# Editing an antibody against the copper chaperone CopZ

The target was the copper chaperone CopZ from Desulfotruncus.

Target sequence (unprefixed residues below): MSEYNHMGVPVVKSVLFEVKGMNTPEDRINVMNAIHKYSGVLFIDVNMHEEKVKVDYDPNNITIGDMCRYIESENYIVDVLSDS

Starting antibody Fv (heavy chain H: and light chain L:, each numbered sequentially): VH: EVKLHQSGAELVNPGASVKISCKAPGYTYTSYFMEWVKQRPGHGLEWIGEIFPLDGNTNYNEKFKDKATFTADTSSNTAYMQLSSLTSDDSAVYYCAKLRRGYWGQGTTVTVSS VL: DIELTQSPSSMYASLGERVTITCKASQDINNNLNWFQQKPGKSPKTLIYHATKLLDGVPSRFSGSGSGQDYSLIISSLEFEDMGIYYCLQSRNLPFTFGGGTKLELK

All structures and outcomes here were computed, and none was confirmed by experiment.

## Step 1: H:N57R

With H:N57R, the antibody was predicted to bind about as well as before. In CDR-H2, the asparagine had only grazed T63, while the longer arginine reached D66 and formed a salt bridge. Meanwhile, H:S31 lost its hydrogen bonds to D79 and V80, which may have offset the new charge pair. The starting antibody remained the working design.

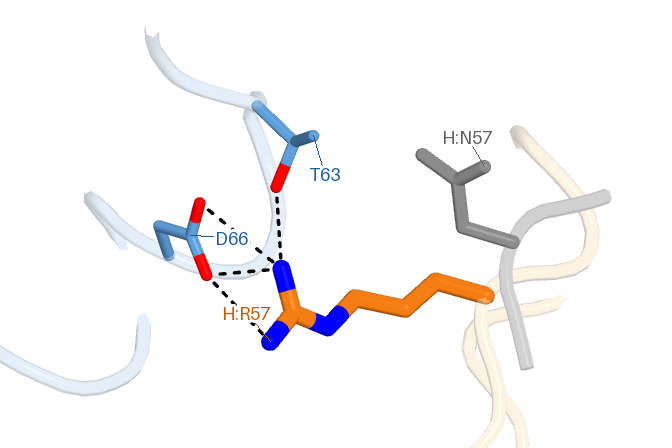
H:N57R near T63 and D66, with the old side chain in gray, the new one in orange and target residues in blue. In every panel, a dashed line is a polar contact in that particular model; the text goes by what most predictions agree on, which may be fewer bonds.

## Step 2: H:T30N/L:L94D

Engineered into the working design, H:T30N/L:L94D tightened predicted binding, and both edits were kept. Position H:30 in CDR-H1 made no lasting contact with either side chain. In CDR-L3, the leucine had brushed R69, and the aspartate formed a salt bridge with it.

CDR-H2 also engaged more closely: H:L54 settled against I64, and H:D55 hydrogen-bonded to the backbone of I64 and G65. Because the edits arrived together, the gain could not be assigned to the salt bridge alone.

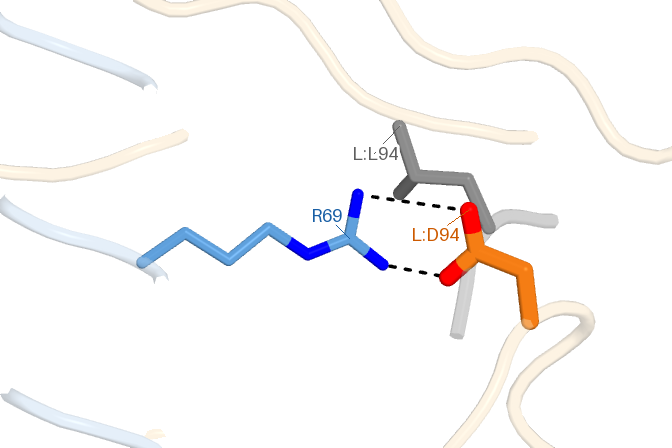
L:L94D beside the target's R69.

## Step 3: H:S31G/L:S91G

When H:S31G/L:S91G was introduced, predicted binding weakened. H:S31 in CDR-H1 had rested against D79, and glycine traded that contact for a backbone hydrogen bond with V80. L:S91 in CDR-L3 had no steady partner, and its replacement just skimmed S73.

New salt bridges appeared elsewhere, but H:D55 lost its bond to I64, H:N57 its bond to T63, and H:R101 its pairing with E72. Glycine makes loops more flexible, so either edit might have unsettled these contacts. The pair was dropped.

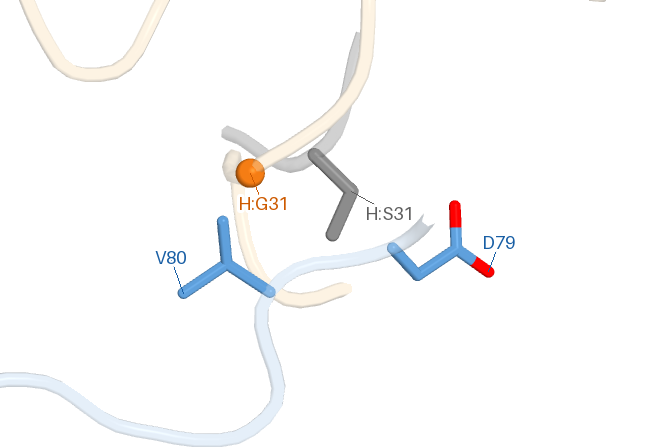
H:S31G with D79 and V80 of the target.

## Step 4: H:R101K/L:N32Q

Grafting H:R101K/L:N32Q onto the working design loosened its modelled grip, and neither edit was kept. H:R101 in CDR-H3 had paired with both E72 and D79 and bonded to the V78 backbone, whereas lysine held only D79.

In CDR-L1, L:N32 had lain against S73, hydrogen-bonding to its backbone and to N75. Glutamine, one carbon longer, bonded to the E72 backbone instead. Both edits were chemically conservative, yet both thinned a polar network.

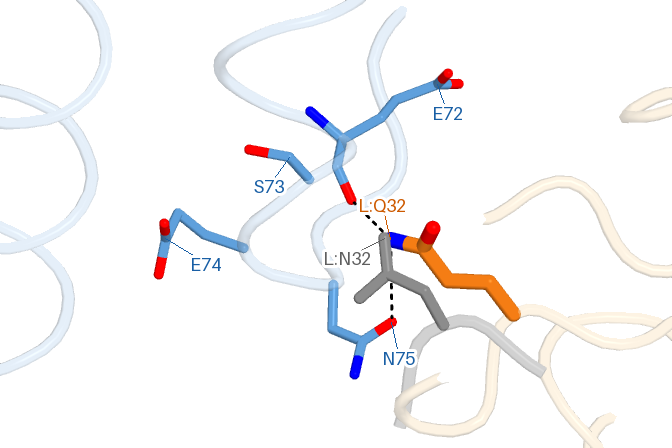
L:N32Q beside target residues E72, S73, E74 and N75.

## Step 5: H:N57T/L:S91G/L:D94L

For predicted binding, H:N57T/L:S91G/L:D94L was beneficial, and all three edits entered the working design. H:N57 had been bonding to T63 and D66. Threonine kept the T63 bond and nestled against G65, where the absence of a side chain leaves the helix exposed. L:G91 again only skimmed S73.

Restoring leucine at L:94 exchanged a salt bridge for nonpolar contact with R69, but that arginine gained another acidic partner in H:E35. This rearrangement may have helped, though the step isolated no single edit.

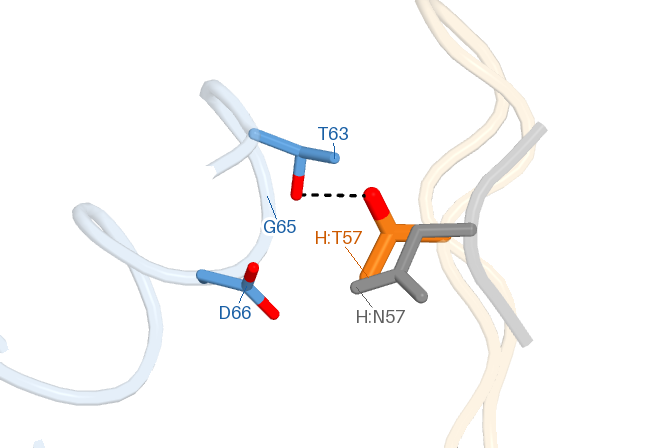
H:N57T with the target's T63, G65 and D66.

## Step 6: H:R101L

As for H:R101L, computed binding ended up about where it had been. Leucine gave up the arginine's salt bridge with D79 and its bond to the V78 backbone, making no stable contact of its own. However, H:S31 picked up a hydrogen bond to D79, and H:R100 paired with E72. Neighbors seemed able to cover for the arginine, and the working design stayed unchanged.

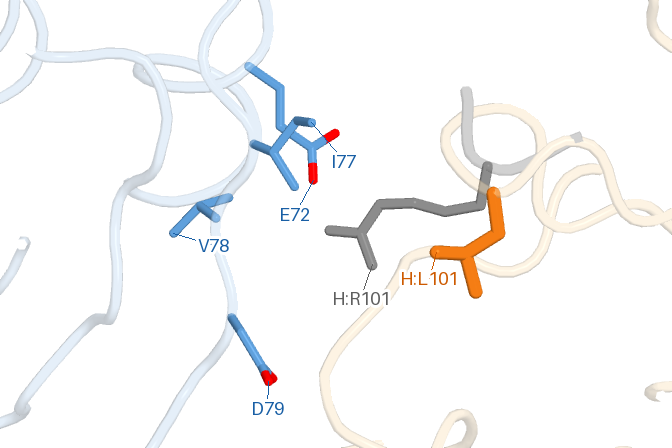
H:R101L near target residues E72, I77, V78 and D79.

## Step 7: H:N30G/H:R101K

Built into the working design, H:N30G/H:R101K preserved predicted binding and was not adopted. Position H:30 stayed clear of the target. Lysine at H:101 lost both the V78 and D79 contacts, while H:R100 again paired with E72 and L:N32 bonded to the E72 backbone.

This tolerance hinted that L:N32Q had been the costlier edit in step 4, although the surrounding design had since changed.

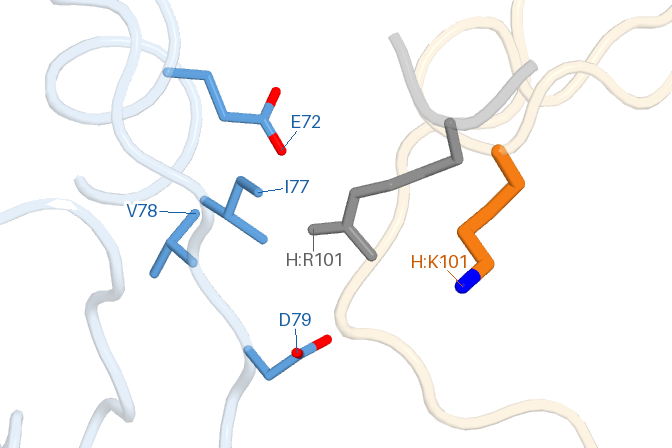
H:R101K near target residues E72, I77, V78 and D79.

## Step 8: H:Y32L/H:D55Y/L:H50F

Once H:Y32L/H:D55Y/L:H50F was introduced, predicted binding weakened sharply, and the edits were discarded. Beforehand, H:Y32 in CDR-H1 had grazed V78, H:D55 had bonded to the backbone of I64 and G65, and L:H50 in CDR-L2 had leaned on N75 and I77.

The edited antibody could not be placed reliably on the target, so its contacts were unknown. A small carboxylate suits the exposed backbone amides at the start of a helix, making the bulky tyrosine at H:55 one plausible culprit among the three.

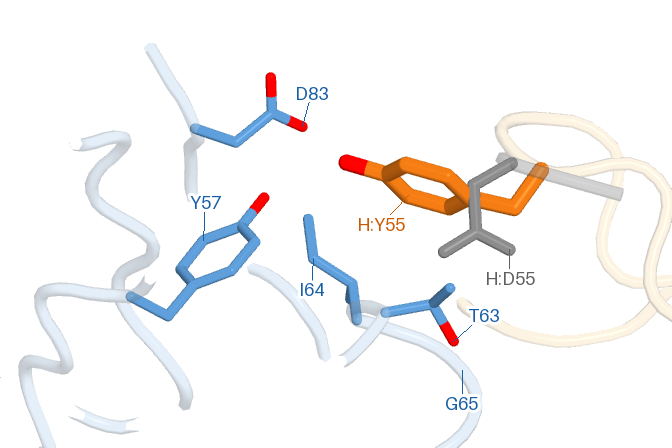
H:D55Y with the target's Y57, T63, I64, G65 and D83.

## Step 9: H:Y29S

Adding H:Y29S improved the working design's predicted grip, and the edit was carried forward. Neither tyrosine nor serine at this CDR-H1 position touched the target consistently, so direct contacts did not explain the gain.

Elsewhere, H:R100 formed a salt bridge with E72 and L:N32 bonded to the E72 backbone, while L:N31 lost a bond to N75. Removing the large ring may have let the loops settle differently.

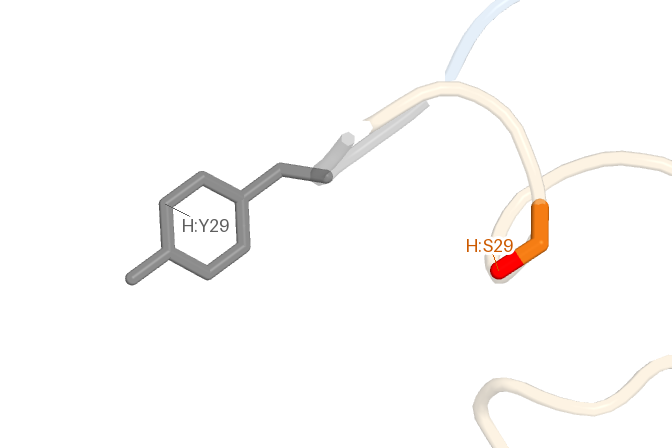
H:Y29S, with the old binder laid onto the new pose and no target residue close enough to draw.

## Step 10: H:F33T

H:F33T was strongly detrimental to predicted binding and was rejected. The CDR-H1 phenylalanine had covered G65 and R69, one helical turn apart. Threonine hardly reached R69 and lost G65, and H:Y32 lost its hydrogen bond to D79. A broad ring probably suited this spot because it could fill the space over the glycine while lying against the arginine.

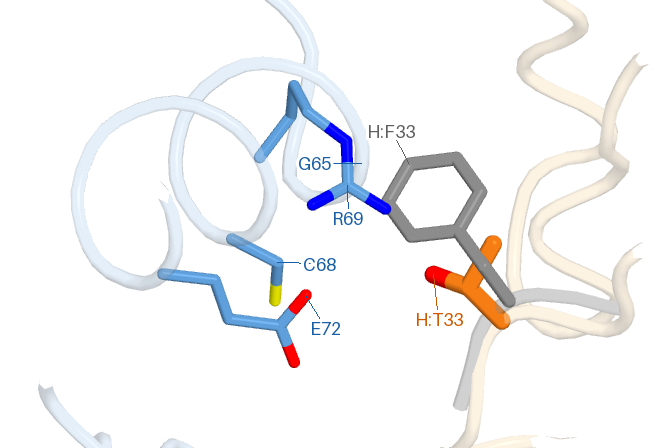
H:F33T facing the target's G65, C68, R69 and E72.

## Step 11: H:E35D/H:F52L/L:N31Y

With H:E35D/H:F52L/L:N31Y, the antibody was expected to bind far worse, so the working design stood. Shortening H:E35 in CDR-H1 to aspartate removed its salt bridge with R69. In CDR-H2, H:F52 had spanned I64, G65 and C68, but leucine retained only I64. Position L:31 in CDR-L1 brushed N75 both before and after.

The two heavy-chain losses looked the likeliest causes, though their shares could not be separated.

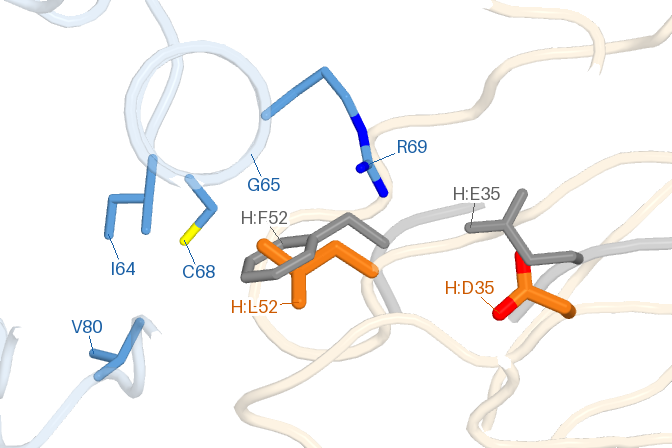
H:F52L and H:E35D with target residues I64, G65, C68, R69 and V80.

## Step 12: H:F33S

Placed in the working design, H:F33S greatly loosened modelled binding and was set aside. Like threonine, serine lost G65 and kept only a glancing contact with R69. The disruption spread, with H:F52 leaving I64, H:S31 leaving V80 and H:Y32 losing its D79 bond. The results for both small polar residues suggested that the ring supported nearby contacts as well as its own.

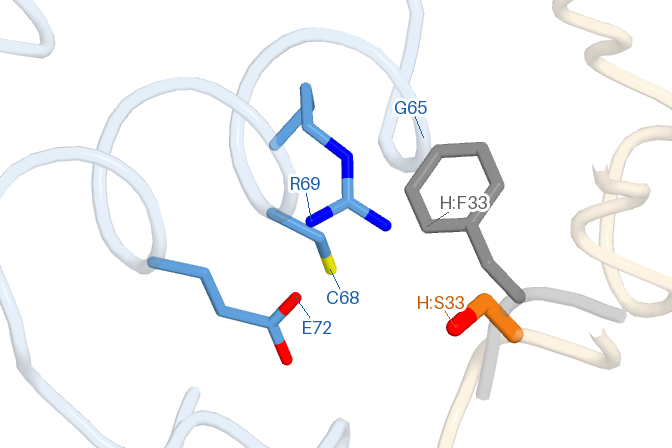
H:F33S facing the target's G65, C68, R69 and E72.

## Step 13: H:T57S

When H:T57S was introduced, computed binding weakened, and threonine was retained. Serine kept a hydroxyl group but only grazed T63 and G65, losing both the hydrogen bond and the close fit. H:Y32 also shifted from D79 to E72. Threonine's extra methyl group may have both contacted G65 and oriented the hydroxyl toward T63.

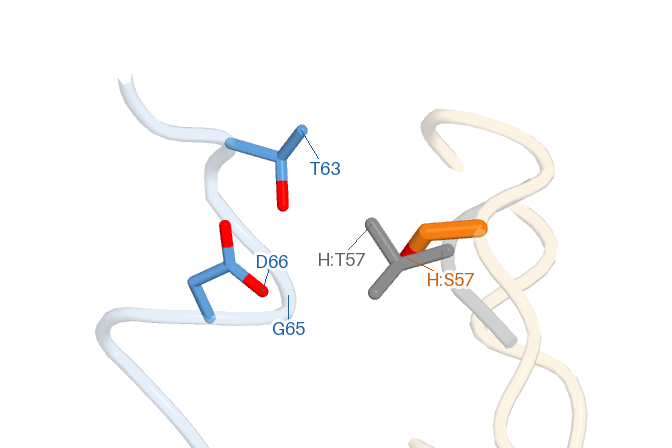
H:T57S near the target's T63, G65 and D66.

## Step 14: L:L94D

Grafting L:L94D alone onto the working design loosened its predicted grip, so leucine stayed. Aspartate again formed a salt bridge with R69, but H:E35 lost its own, and L:N32 lost its bond to the E72 backbone.

The same edit had been part of an improvement in step 2, before H:E35 had engaged R69. Here it apparently just displaced an existing acidic partner while sacrificing leucine's nonpolar contact.

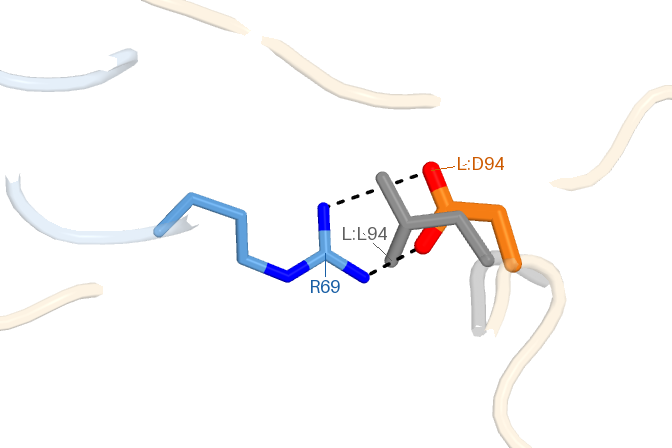
L:L94D beside the target's R69.

## Step 15: L:Y49D

For predicted binding, L:Y49D was detrimental, and it was not kept. This framework position only brushed I77 with either residue. H:R100 exchanged its E72 salt bridge for a hydrogen bond to N75, and H:Y32 moved from D79 to E72. The cost may have been indirect, or may have reflected placing an acid near nonpolar I77 on an already acidic surface.

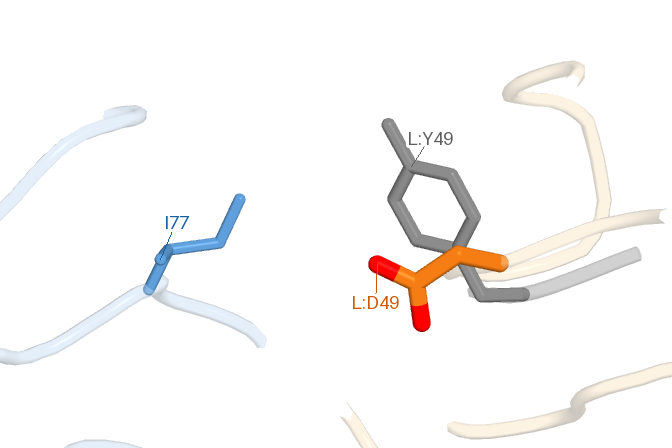
L:Y49D beside the target's I77.

## Step 16: L:N32Y

As for L:N32Y, the antibody ended up with much weaker predicted binding, and asparagine was retained. Its compact amide had bonded to N75 and to the backbone of E72 and S73, at the end of the helix. Tyrosine made none of these bonds and merely grazed E72 and N75, while L:R92 lost its salt bridge with E74. Together with step 4, this suggested a site with little tolerance for longer side chains.

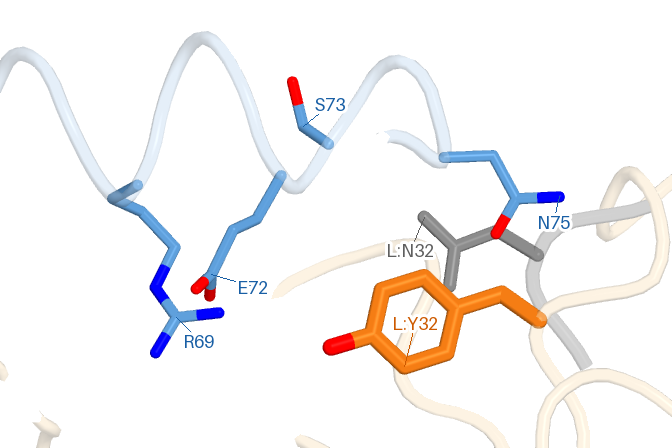
L:N32Y with target residues R69, E72, S73 and N75.

## Step 17: L:Y49I/L:F96Y

Engineered into the working design, L:Y49I/L:F96Y severely weakened predicted binding, and both edits were dropped. Isoleucine at L:49 lost the faint contact with I77. In CDR-L3, tyrosine at L:96 kept phenylalanine's contact with R69 and added a hydrogen bond to it.

Elsewhere, H:Y32 swung from D79 to E72, and L:N30 lost its backbone bond to N75. These modest changes did not readily explain so large a drop, and either edit could have been responsible.

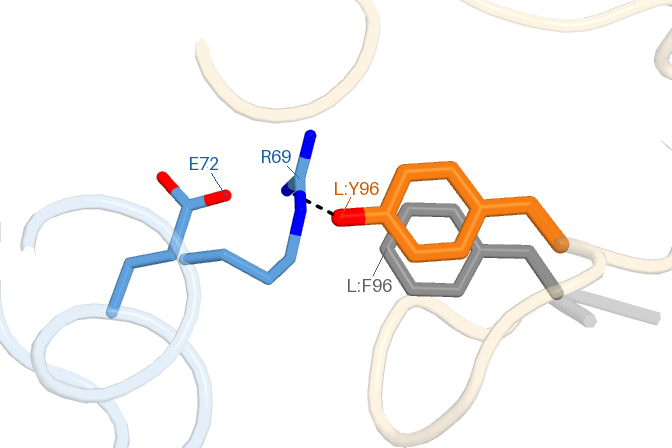
L:F96Y near the target's R69 and E72.

## The final design

The best design was the one reached in step 9. It differed from the start by H:Y29S/H:T30N/H:N57T/L:S91G, had a confidently modelled interface and was predicted to bind far better.

Final sequence: VH: EVKLHQSGAELVNPGASVKISCKAPGYTSNSYFMEWVKQRPGHGLEWIGEIFPLDGTTNYNEKFKDKATFTADTSSNTAYMQLSSLTSDDSAVYYCAKLRRGYWGQGTTVTVSS VL: DIELTQSPSSMYASLGERVTITCKASQDINNNLNWFQQKPGKSPKTLIYHATKLLDGVPSRFSGSGSGQDYSLIISSLEFEDMGIYYCLQGRNLPFTFGGGTKLELK

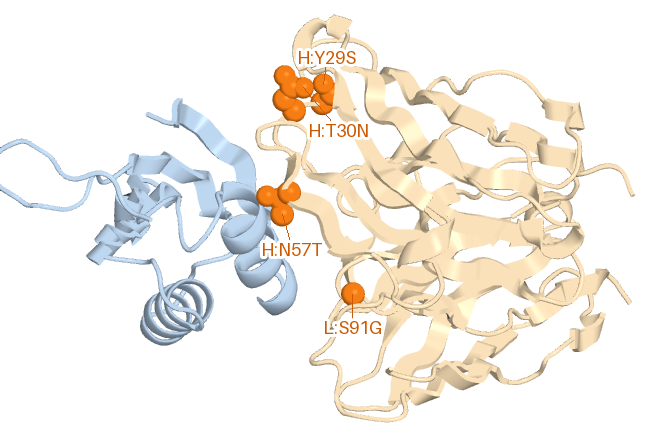
The final complex, with the target in pale blue, the binder in pale orange and side chains that differ from the start as orange spheres.

## What CopZ wants from a binder

The predictions favored broad nonpolar coverage of the helix running from I64 to E74. The phenylalanine at H:33, lying over G65 and R69, had the clearest support, and H:F52 covered I64, G65 and C68 alongside it. Around R69, the preferred arrangement combined two glutamates, H:E35 and H:E50, with nonpolar contact from L:L94 and L:F96.

At the ends of the helix, the predictions favored compact polar side chains. H:T57 and H:D55 engaged T63 and the I64 and G65 backbone, while L:N32 engaged E72, S73 and N75. H:R100 and L:R92 paired with E72 and E74, whereas the bridge from H:R101 to D79 appeared dispensable. Away from the interface, serine was preferred to tyrosine at H:29.

The predictions argued against small polar residues at H:33, larger ones at L:32, trimming H:T57 to serine and putting an acid at L:49. They also discouraged adding an acid at L:94 once R69 already had its two glutamate partners.